An arginine on a loop, between an isoleucine and a proline, marks this site on acyl-CoA-binding protein-like isoform X1 from Nicrophorus vespilloides. All structures and binding outcomes here are computational estimates, and none has been measured.

Target sequence: MTTLEARFDAACSLAKTFVIRPPDSQLLEIYSLYKQATIGDVDKSGKMNDPIAKAKWEAWNKKKGMSKEDAKKKYVSIIEEMAKAQK

Starting minibinder, 93 residues: PLTAAEILISMSIQFLLADPGEVSEESLDELLELFEEHKGELSKEESYRVKYSLVLLLFLFGESNESVEGKSNDERYEAFKRRYRRYKEREER

Predicted complex (target, then binder):
Amino acid sequence: MTTLEARFDAACSLAKTFVIRPPDSQLLEIYSLYKQATIGDVDKSGKMNDPIAKAKWEAWNKKKGMSKEDAKKKYVSIIEEMAKAQK
Amino acid sequence: PLTAAEILISMSIQFLLADPGEVSEESLDELLELFEEHKGELSKEESYRVKYSLVLLLFLFGESNESVEGKSNDERYEAFKRRYRRYKEREER
Repeated sequence: MTTLEARFDAACSLAKTFVIRPPDSQLLEIYSLYKQATIGDVDKSGKMNDPIAKAKWEAWNKKKGMSKEDAKKKYVSIIEEMAKAQK
Repeated sequence: PLTAAEILISMSIQFLLADPGEVSEESLDELLELFEEHKGELSKEESYRVKYSLVLLLFLFGESNESVEGKSNDERYEAFKRRYRRYKEREER
């Protein structure tokens, strides 16, 4: 396991400890970075009946082209910042 | 140890971030039961946010053609909760 992989896994575990709900924009950002880091570019249709599912797809689609490595780095950075607000 | 409110908020965040196929019916049942049991312990804002996550998940497990336009979060929650219970009753047959 690389150092980046270990940091990414630790950040995923840290996010599961959040007990103060972050703003919606931060939730969409970490969702999109997580999907880009683990799957890569979105490949499913953007046709969604549910506004929440549509917002999540749009956020992920905006990350199209970002490497998995860069997405993992950004995910780690933002999770560590958001964790400071958890106290 | 985490309070019931903290557990509910943490679960609602995790479920909101998950894709629908990544959430089991068992996990959804657990969140719904825990929320209904402990909702009086939540602030109005916390309750709203947990209901928001539940509405998304209940929509995906219930009949999915209902319009949500113009409905409050509370109205969506009650409608989708009812639809999910009907879905579960059919599955248990």

That arginine is the target's R21. Each design is compared with the reference, the best so far, which is initially the starting minibinder. Substitutions always belong to the binder.

What does E6D/S10L/R49M/F59L do to the starting design?

Result: It is expected to be a much weaker binder, with no reliable placement on the target. Leucine cannot make S10's side-chain hydrogen bond to the backbone of target K16, nor methionine R49's salt bridge with target D24. Either loss could matter.

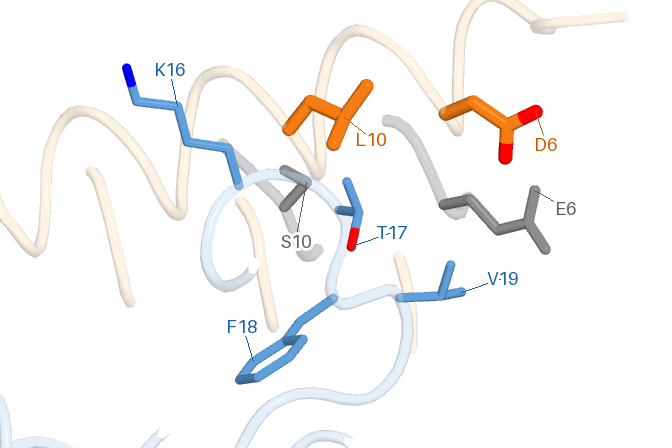
S10L and E6D near target K16, F18 and V19, with old side chains gray, new ones orange and target residues blue. In every panel, a dashed line is a polar contact in that particular model; the text goes by what most predictions agree on, which may be fewer bonds.

How does I9L/R49I/Y52E/F59I fare?

Result: A weaker binder is expected, and its position is uncertain. The bridge to target D24 is again given up, and a charged glutamate replaces the ring that lay against target I52. Neither change is isolated.

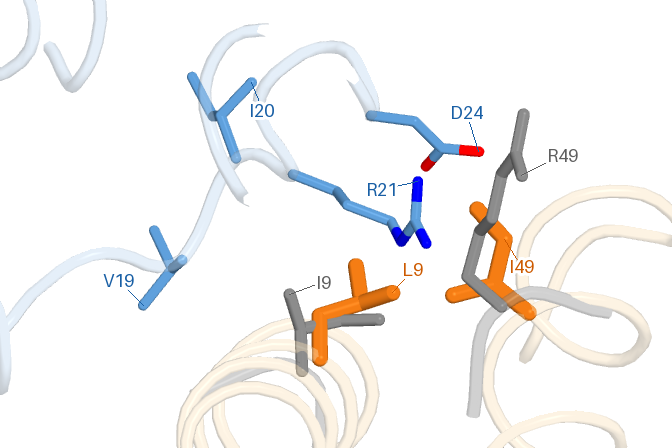
I9L and R49I near target V19, R21 and D24.

What follows from E6G/L16A/A18V/L56M?

Result: This is expected to be a far weaker binder, and no convincing complex emerges. Binder L16 and A18 hydrogen-bonded to target K56 through their backbones. New side chains might shift that geometry, while glycine could loosen the first helix.

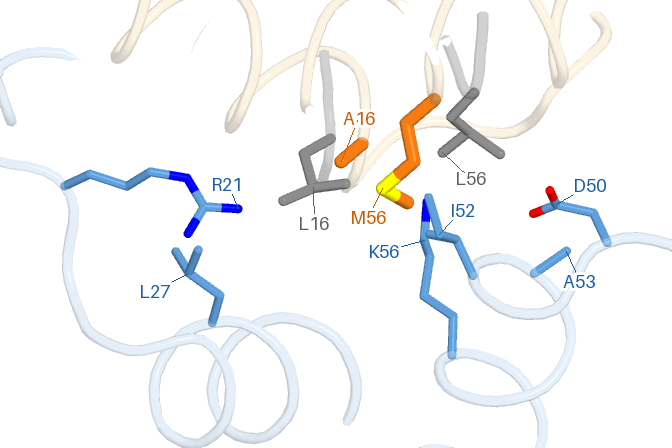
L56M and L16A, overlaid on the earlier pose, near target L27, I52 and K56.

And L2P/E6L/Q14K/A18S?

Result: It too is expected to be a much weaker binder, without a dependable binding mode. Binder L2 and E6 rested on target V19, and Q14 on target K16. Putting lysine beside lysine may be unfavorable, but the cause is unresolved.

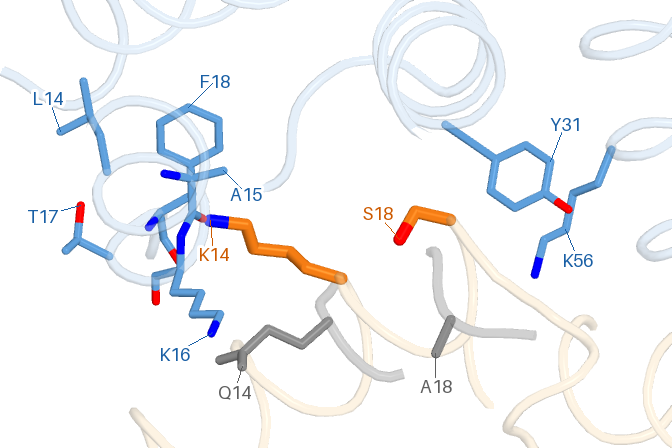
Q14K and A18S, overlaid on the earlier pose, near target K16, Y31 and K56.

What about E6Q/L16F?

Result: The design is expected to be a stronger binder and becomes the reference. Binder Q6 still touches target V19. F16 retains the backbone bond to target K56 and adds packing against target L27, L28 and I52. A ring covering this hydrophobic patch is the likely benefit, though it is not tested alone.

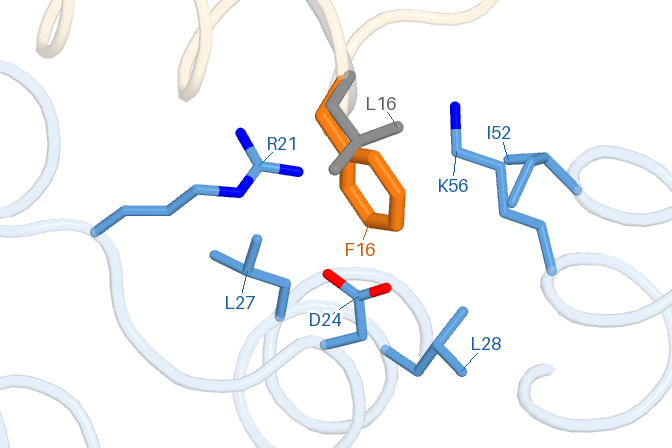
L16F near target L27, L28, I52 and K56.

How does I13M/Y52F compare?

Result: A far weaker binder is expected. Binder M13 keeps target F18 and P22 but trades R21 for L27. Binder F52 loses the tyrosine's contact with target I52 and only grazes D24. Both substitutions look conservative, yet both rearrange the packing.

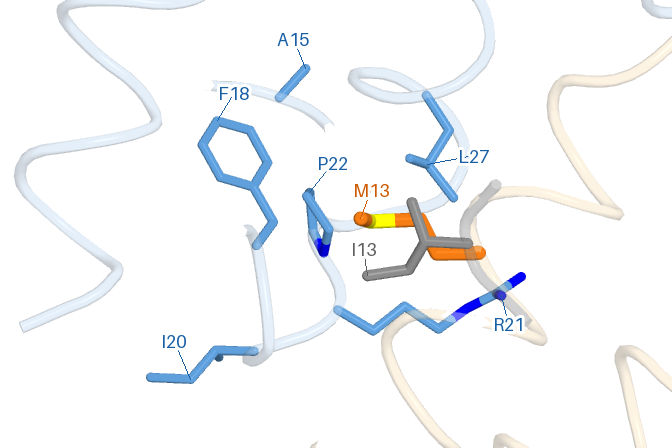
I13M near target F18, R21, P22 and L27.

What happens with R49F/Y52R/L56Y/F59R?

Result: This is expected to be a much stronger binder, and all four substitutions carry forward. Binder F49 lies against target R21 and L27, replacing a positive charge beside R21. R52 is also near that arginine, but forms a salt bridge with target D24 while touching I52.

Binder Y56 goes beyond leucine's faint contact to cover target D50, I52 and A53 and hydrogen-bond to K56. R59 pairs with target D50, where phenylalanine had no lasting contact. The third helix appears better matched in shape and charge, although the credit cannot be divided.

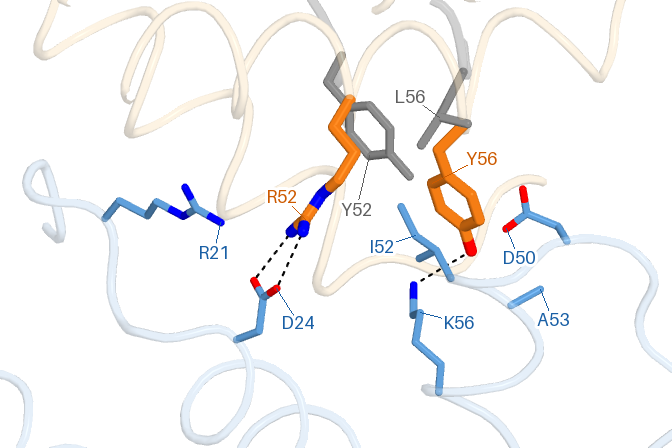
L56Y and Y52R near target D24, D50, I52 and K56.

What is the effect of S10E/L17R/A18K/F49V?

Result: It is expected to be a far weaker binder, and cannot be placed with confidence. Charged residues replace binder S10, which bonded to the backbone of target F18, and L17, which packed against target I30 and Y31. Burying charge may be costly, as may removing the ring at binder position 49.

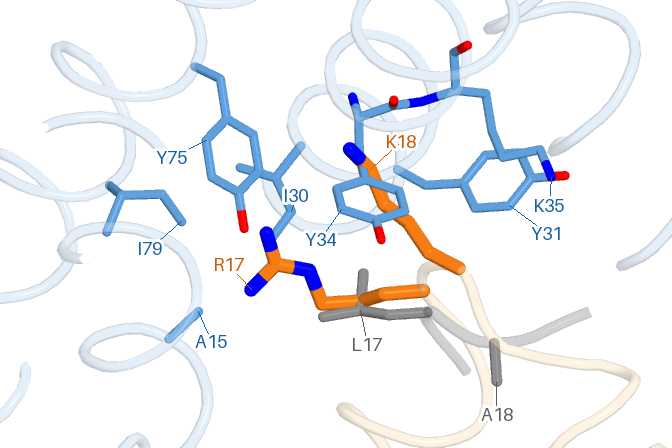
L17R and A18K, overlaid on the earlier pose, near target I30, Y31 and K35.

What does Q14R do on its own?

Result: Expected binding is about the same, so the reference stands. Arginine gives up glutamine's hydrogen bond to the backbone of target A15 but still lies along K16. That bond seems dispensable, and a nearby positive charge tolerable.

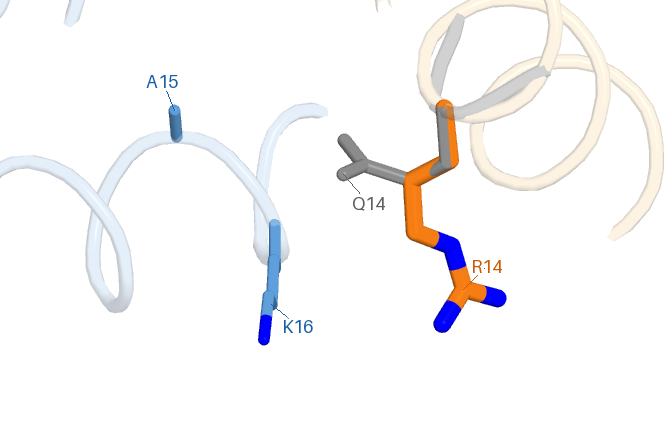
Q14R near target A15 and K16.

How does I9R/F15L turn out?

Result: A much weaker binder is expected. Binder I9 sat against target V19, I20 and R21, whereas arginine merely brushes V19. Binder F15 had only a marginal contact with target K56, which leucine loses. Lost loop packing is the more evident explanation, though F15 might also support the binder's fold.

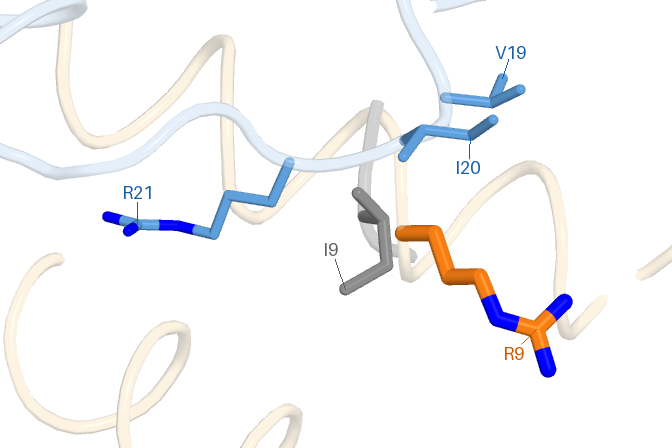
I9R near target V19, I20 and R21.

What comes of R52Y/R59W?

Result: This design is expected to be a weaker binder. Binder Y52 packs against target R21 and I52 and hydrogen-bonds to D24, while W59 touches target N49 and D50. Both salt bridges are gone, however, and binder F49 leaves target L27. The aspartates seem better served by positive partners than by rings.

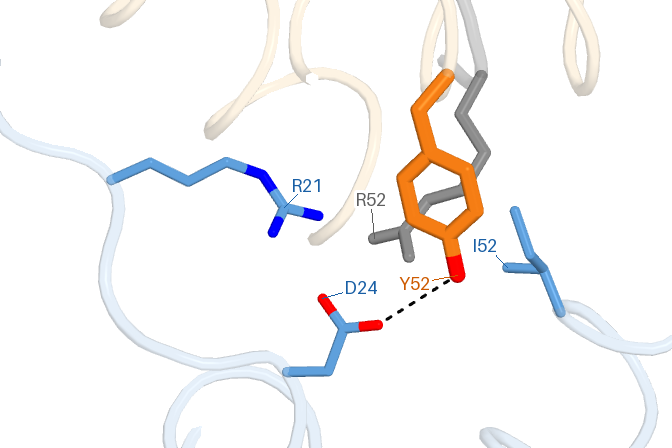
R52Y near target R21, D24 and I52.

And L17D alone?

Result: It is expected to be a weaker binder. Aspartate still reaches target I30 but loses Y31. Binder D19 and E22 gain salt bridges with target K56 and K35, respectively, apparently without compensating. This isolated substitution suggests that the spot favors a hydrophobic side chain.

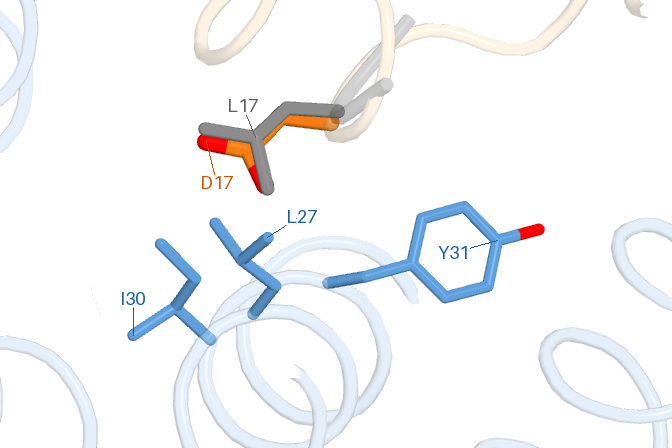
L17D near target L27, I30 and Y31.

What does L57I do?

Result: A stronger binder is expected, and I57 joins the reference. Neither side chain makes lasting contact with the target, and neighboring binder Y56 loses its packing against target D50. The contacts do not explain the gain.

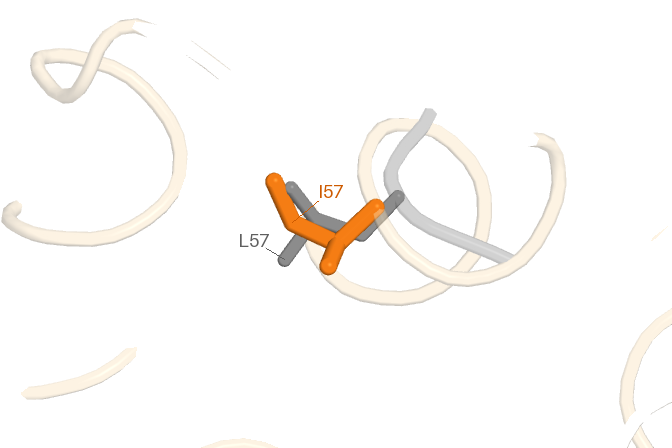
L57I, with no target residue close enough to draw.

How does I9E/S10A/S27Q/Y56F perform?

Result: The variant is expected to be a weaker binder. Binder E9 gains a salt bridge with target R21 but loses I20. Alanine removes S10's hydrogen bonds to the backbone of target K16 and F18. Binder F56 still covers target I52 and A53 but cannot hydrogen-bond to K56, and position 27 stays off the interface. The missing hydroxyls plausibly contribute to the decline.

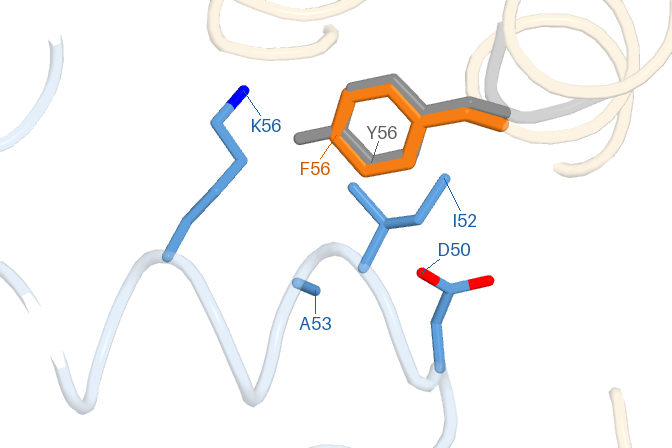
Y56F near target I52, A53 and K56.

What about S27E/N65Q/S67I/E92N?

Result: It is expected to bind about as well as the reference and is not kept. None of these positions consistently touches the target, before or after, which fits the lack of effect.

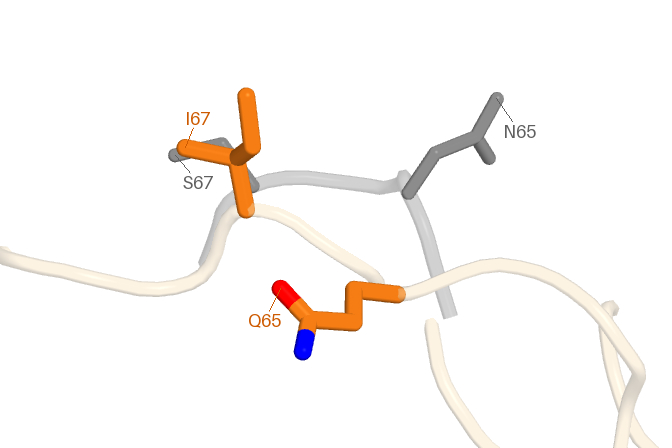
N65Q and S67I, with no target residue close enough to draw.

What follows from I13T/L17V/D19N/F49L?

Result: This is expected to be a far weaker binder, with no trustworthy pose. Smaller side chains replace binder I13, L17 and F49, which together covered target F18, R21, P22, L27, I30 and Y31. Asparagine also lacks the charge for binder D19's salt bridge with target K35. The losses may well add up.

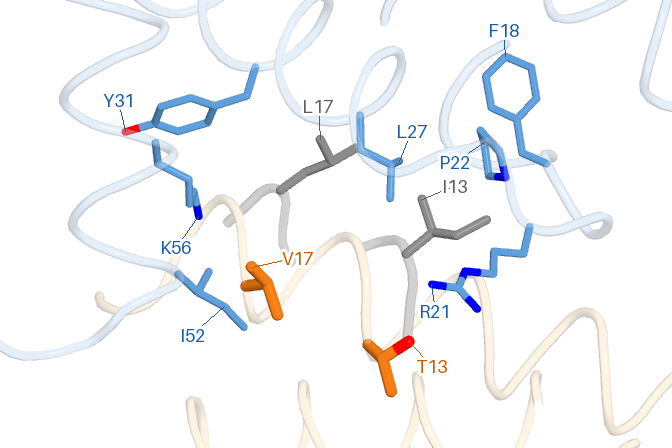
L17V and I13T, overlaid on the earlier pose, near target F18, P22, L27 and Y31.

How does Q14R/L17A compare?

Result: A weaker binder is expected. Binder R14 stays against target K16, but A17 only skims target Y31 and K56, where leucine reached L27, I30 and Y31. Since Q14R alone made little difference earlier, the shortened side chain at 17 is the likely cause.

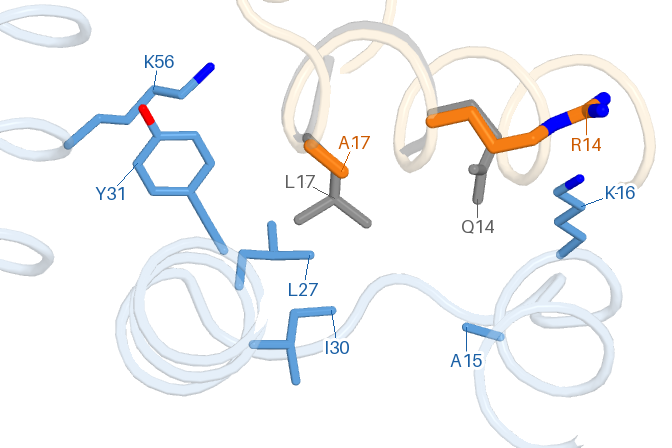
L17A and Q14R near target K16, L27, I30 and Y31.

What is the effect of E45K/R52H?

Result: It is expected to be a weaker binder. Lysine loses binder E45's slight contact with target R21. Histidine, shorter and mostly uncharged, keeps target I52 but not the salt bridge with D24, and binder F49 slips off target L27. This again suggests that arginine suits binder position 52.

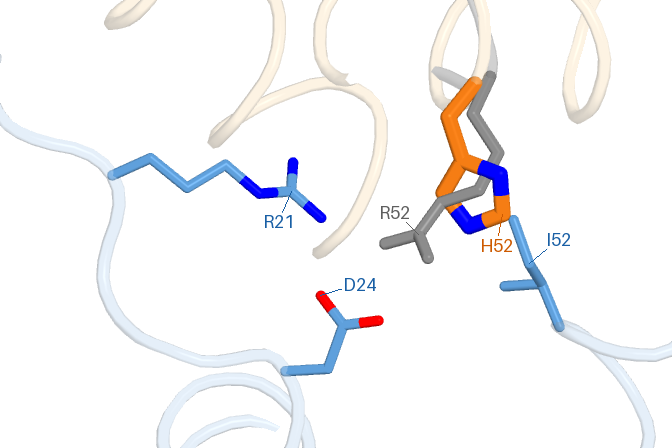
R52H near target R21, D24 and I52.

What does E69S do?

Result: Expected binding is essentially unchanged, and the reference stays. This binder loop position has no persistent target contact with either side chain.

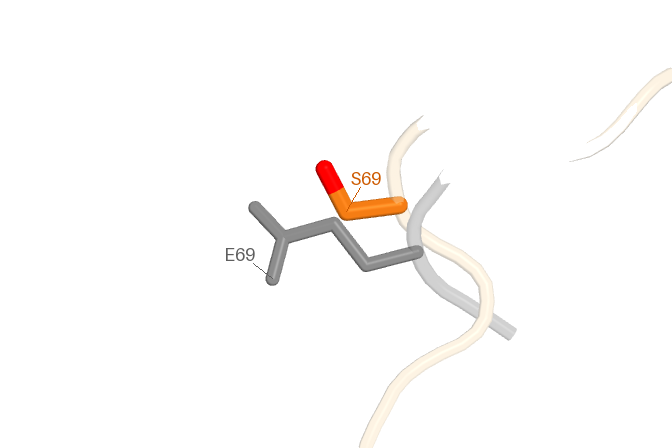
E69S, with no target residue close enough to draw.

The best design overall carries E6Q/L16F/R49F/Y52R/L56Y/L57I/F59R. It is expected to be a much stronger binder than the starting design, and its interface is predicted with confidence.

Final sequence: PLTAAQILISMSIQFFLADPGEVSEESLDELLELFEEHKGELSKEESYFVKRSLVYILRLFGESNESVEGKSNDERYEAFKRRYRRYKEREER

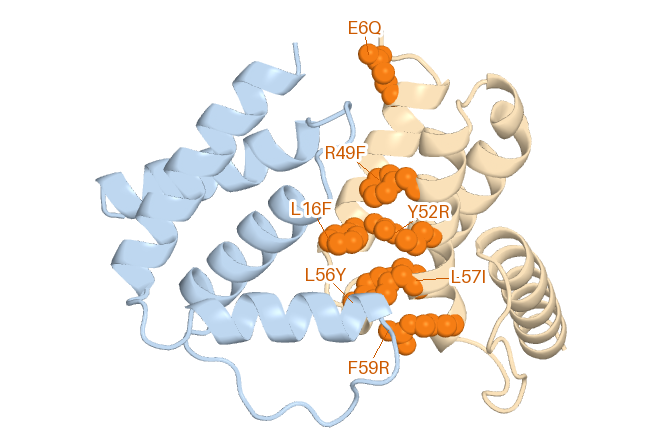
The whole final complex, with the target pale blue, the binder pale orange and side chains that differ from the start as orange spheres.

The predictions favor well-fitted hydrophobic side chains at the center of this site. Binder I9 and I13 cover the target loop from F18 to P22, F16 lies on target L27, L28 and I52, L17 on L27, I30 and Y31, and F49 on R21 and L27. Leucine at 17 has the most direct support, while most other preferences come from grouped substitutions.

Around that center, the predictions favor specific polar partners: arginines at binder 52 and 59 for target D24 and D50, serine at 10 for the loop backbone, tyrosine at 56 for target K56, and aspartate at 19 for target Y31 and K35. The backbones of binder F16 and A18 also hold target K56, and isoleucine is preferred at binder 57 for reasons that remain unclear. The changes to avoid are charge at binder 9 or 17, smaller side chains in the hydrophobic center, and loss of the arginines or hydroxyls that meet the target's polar groups.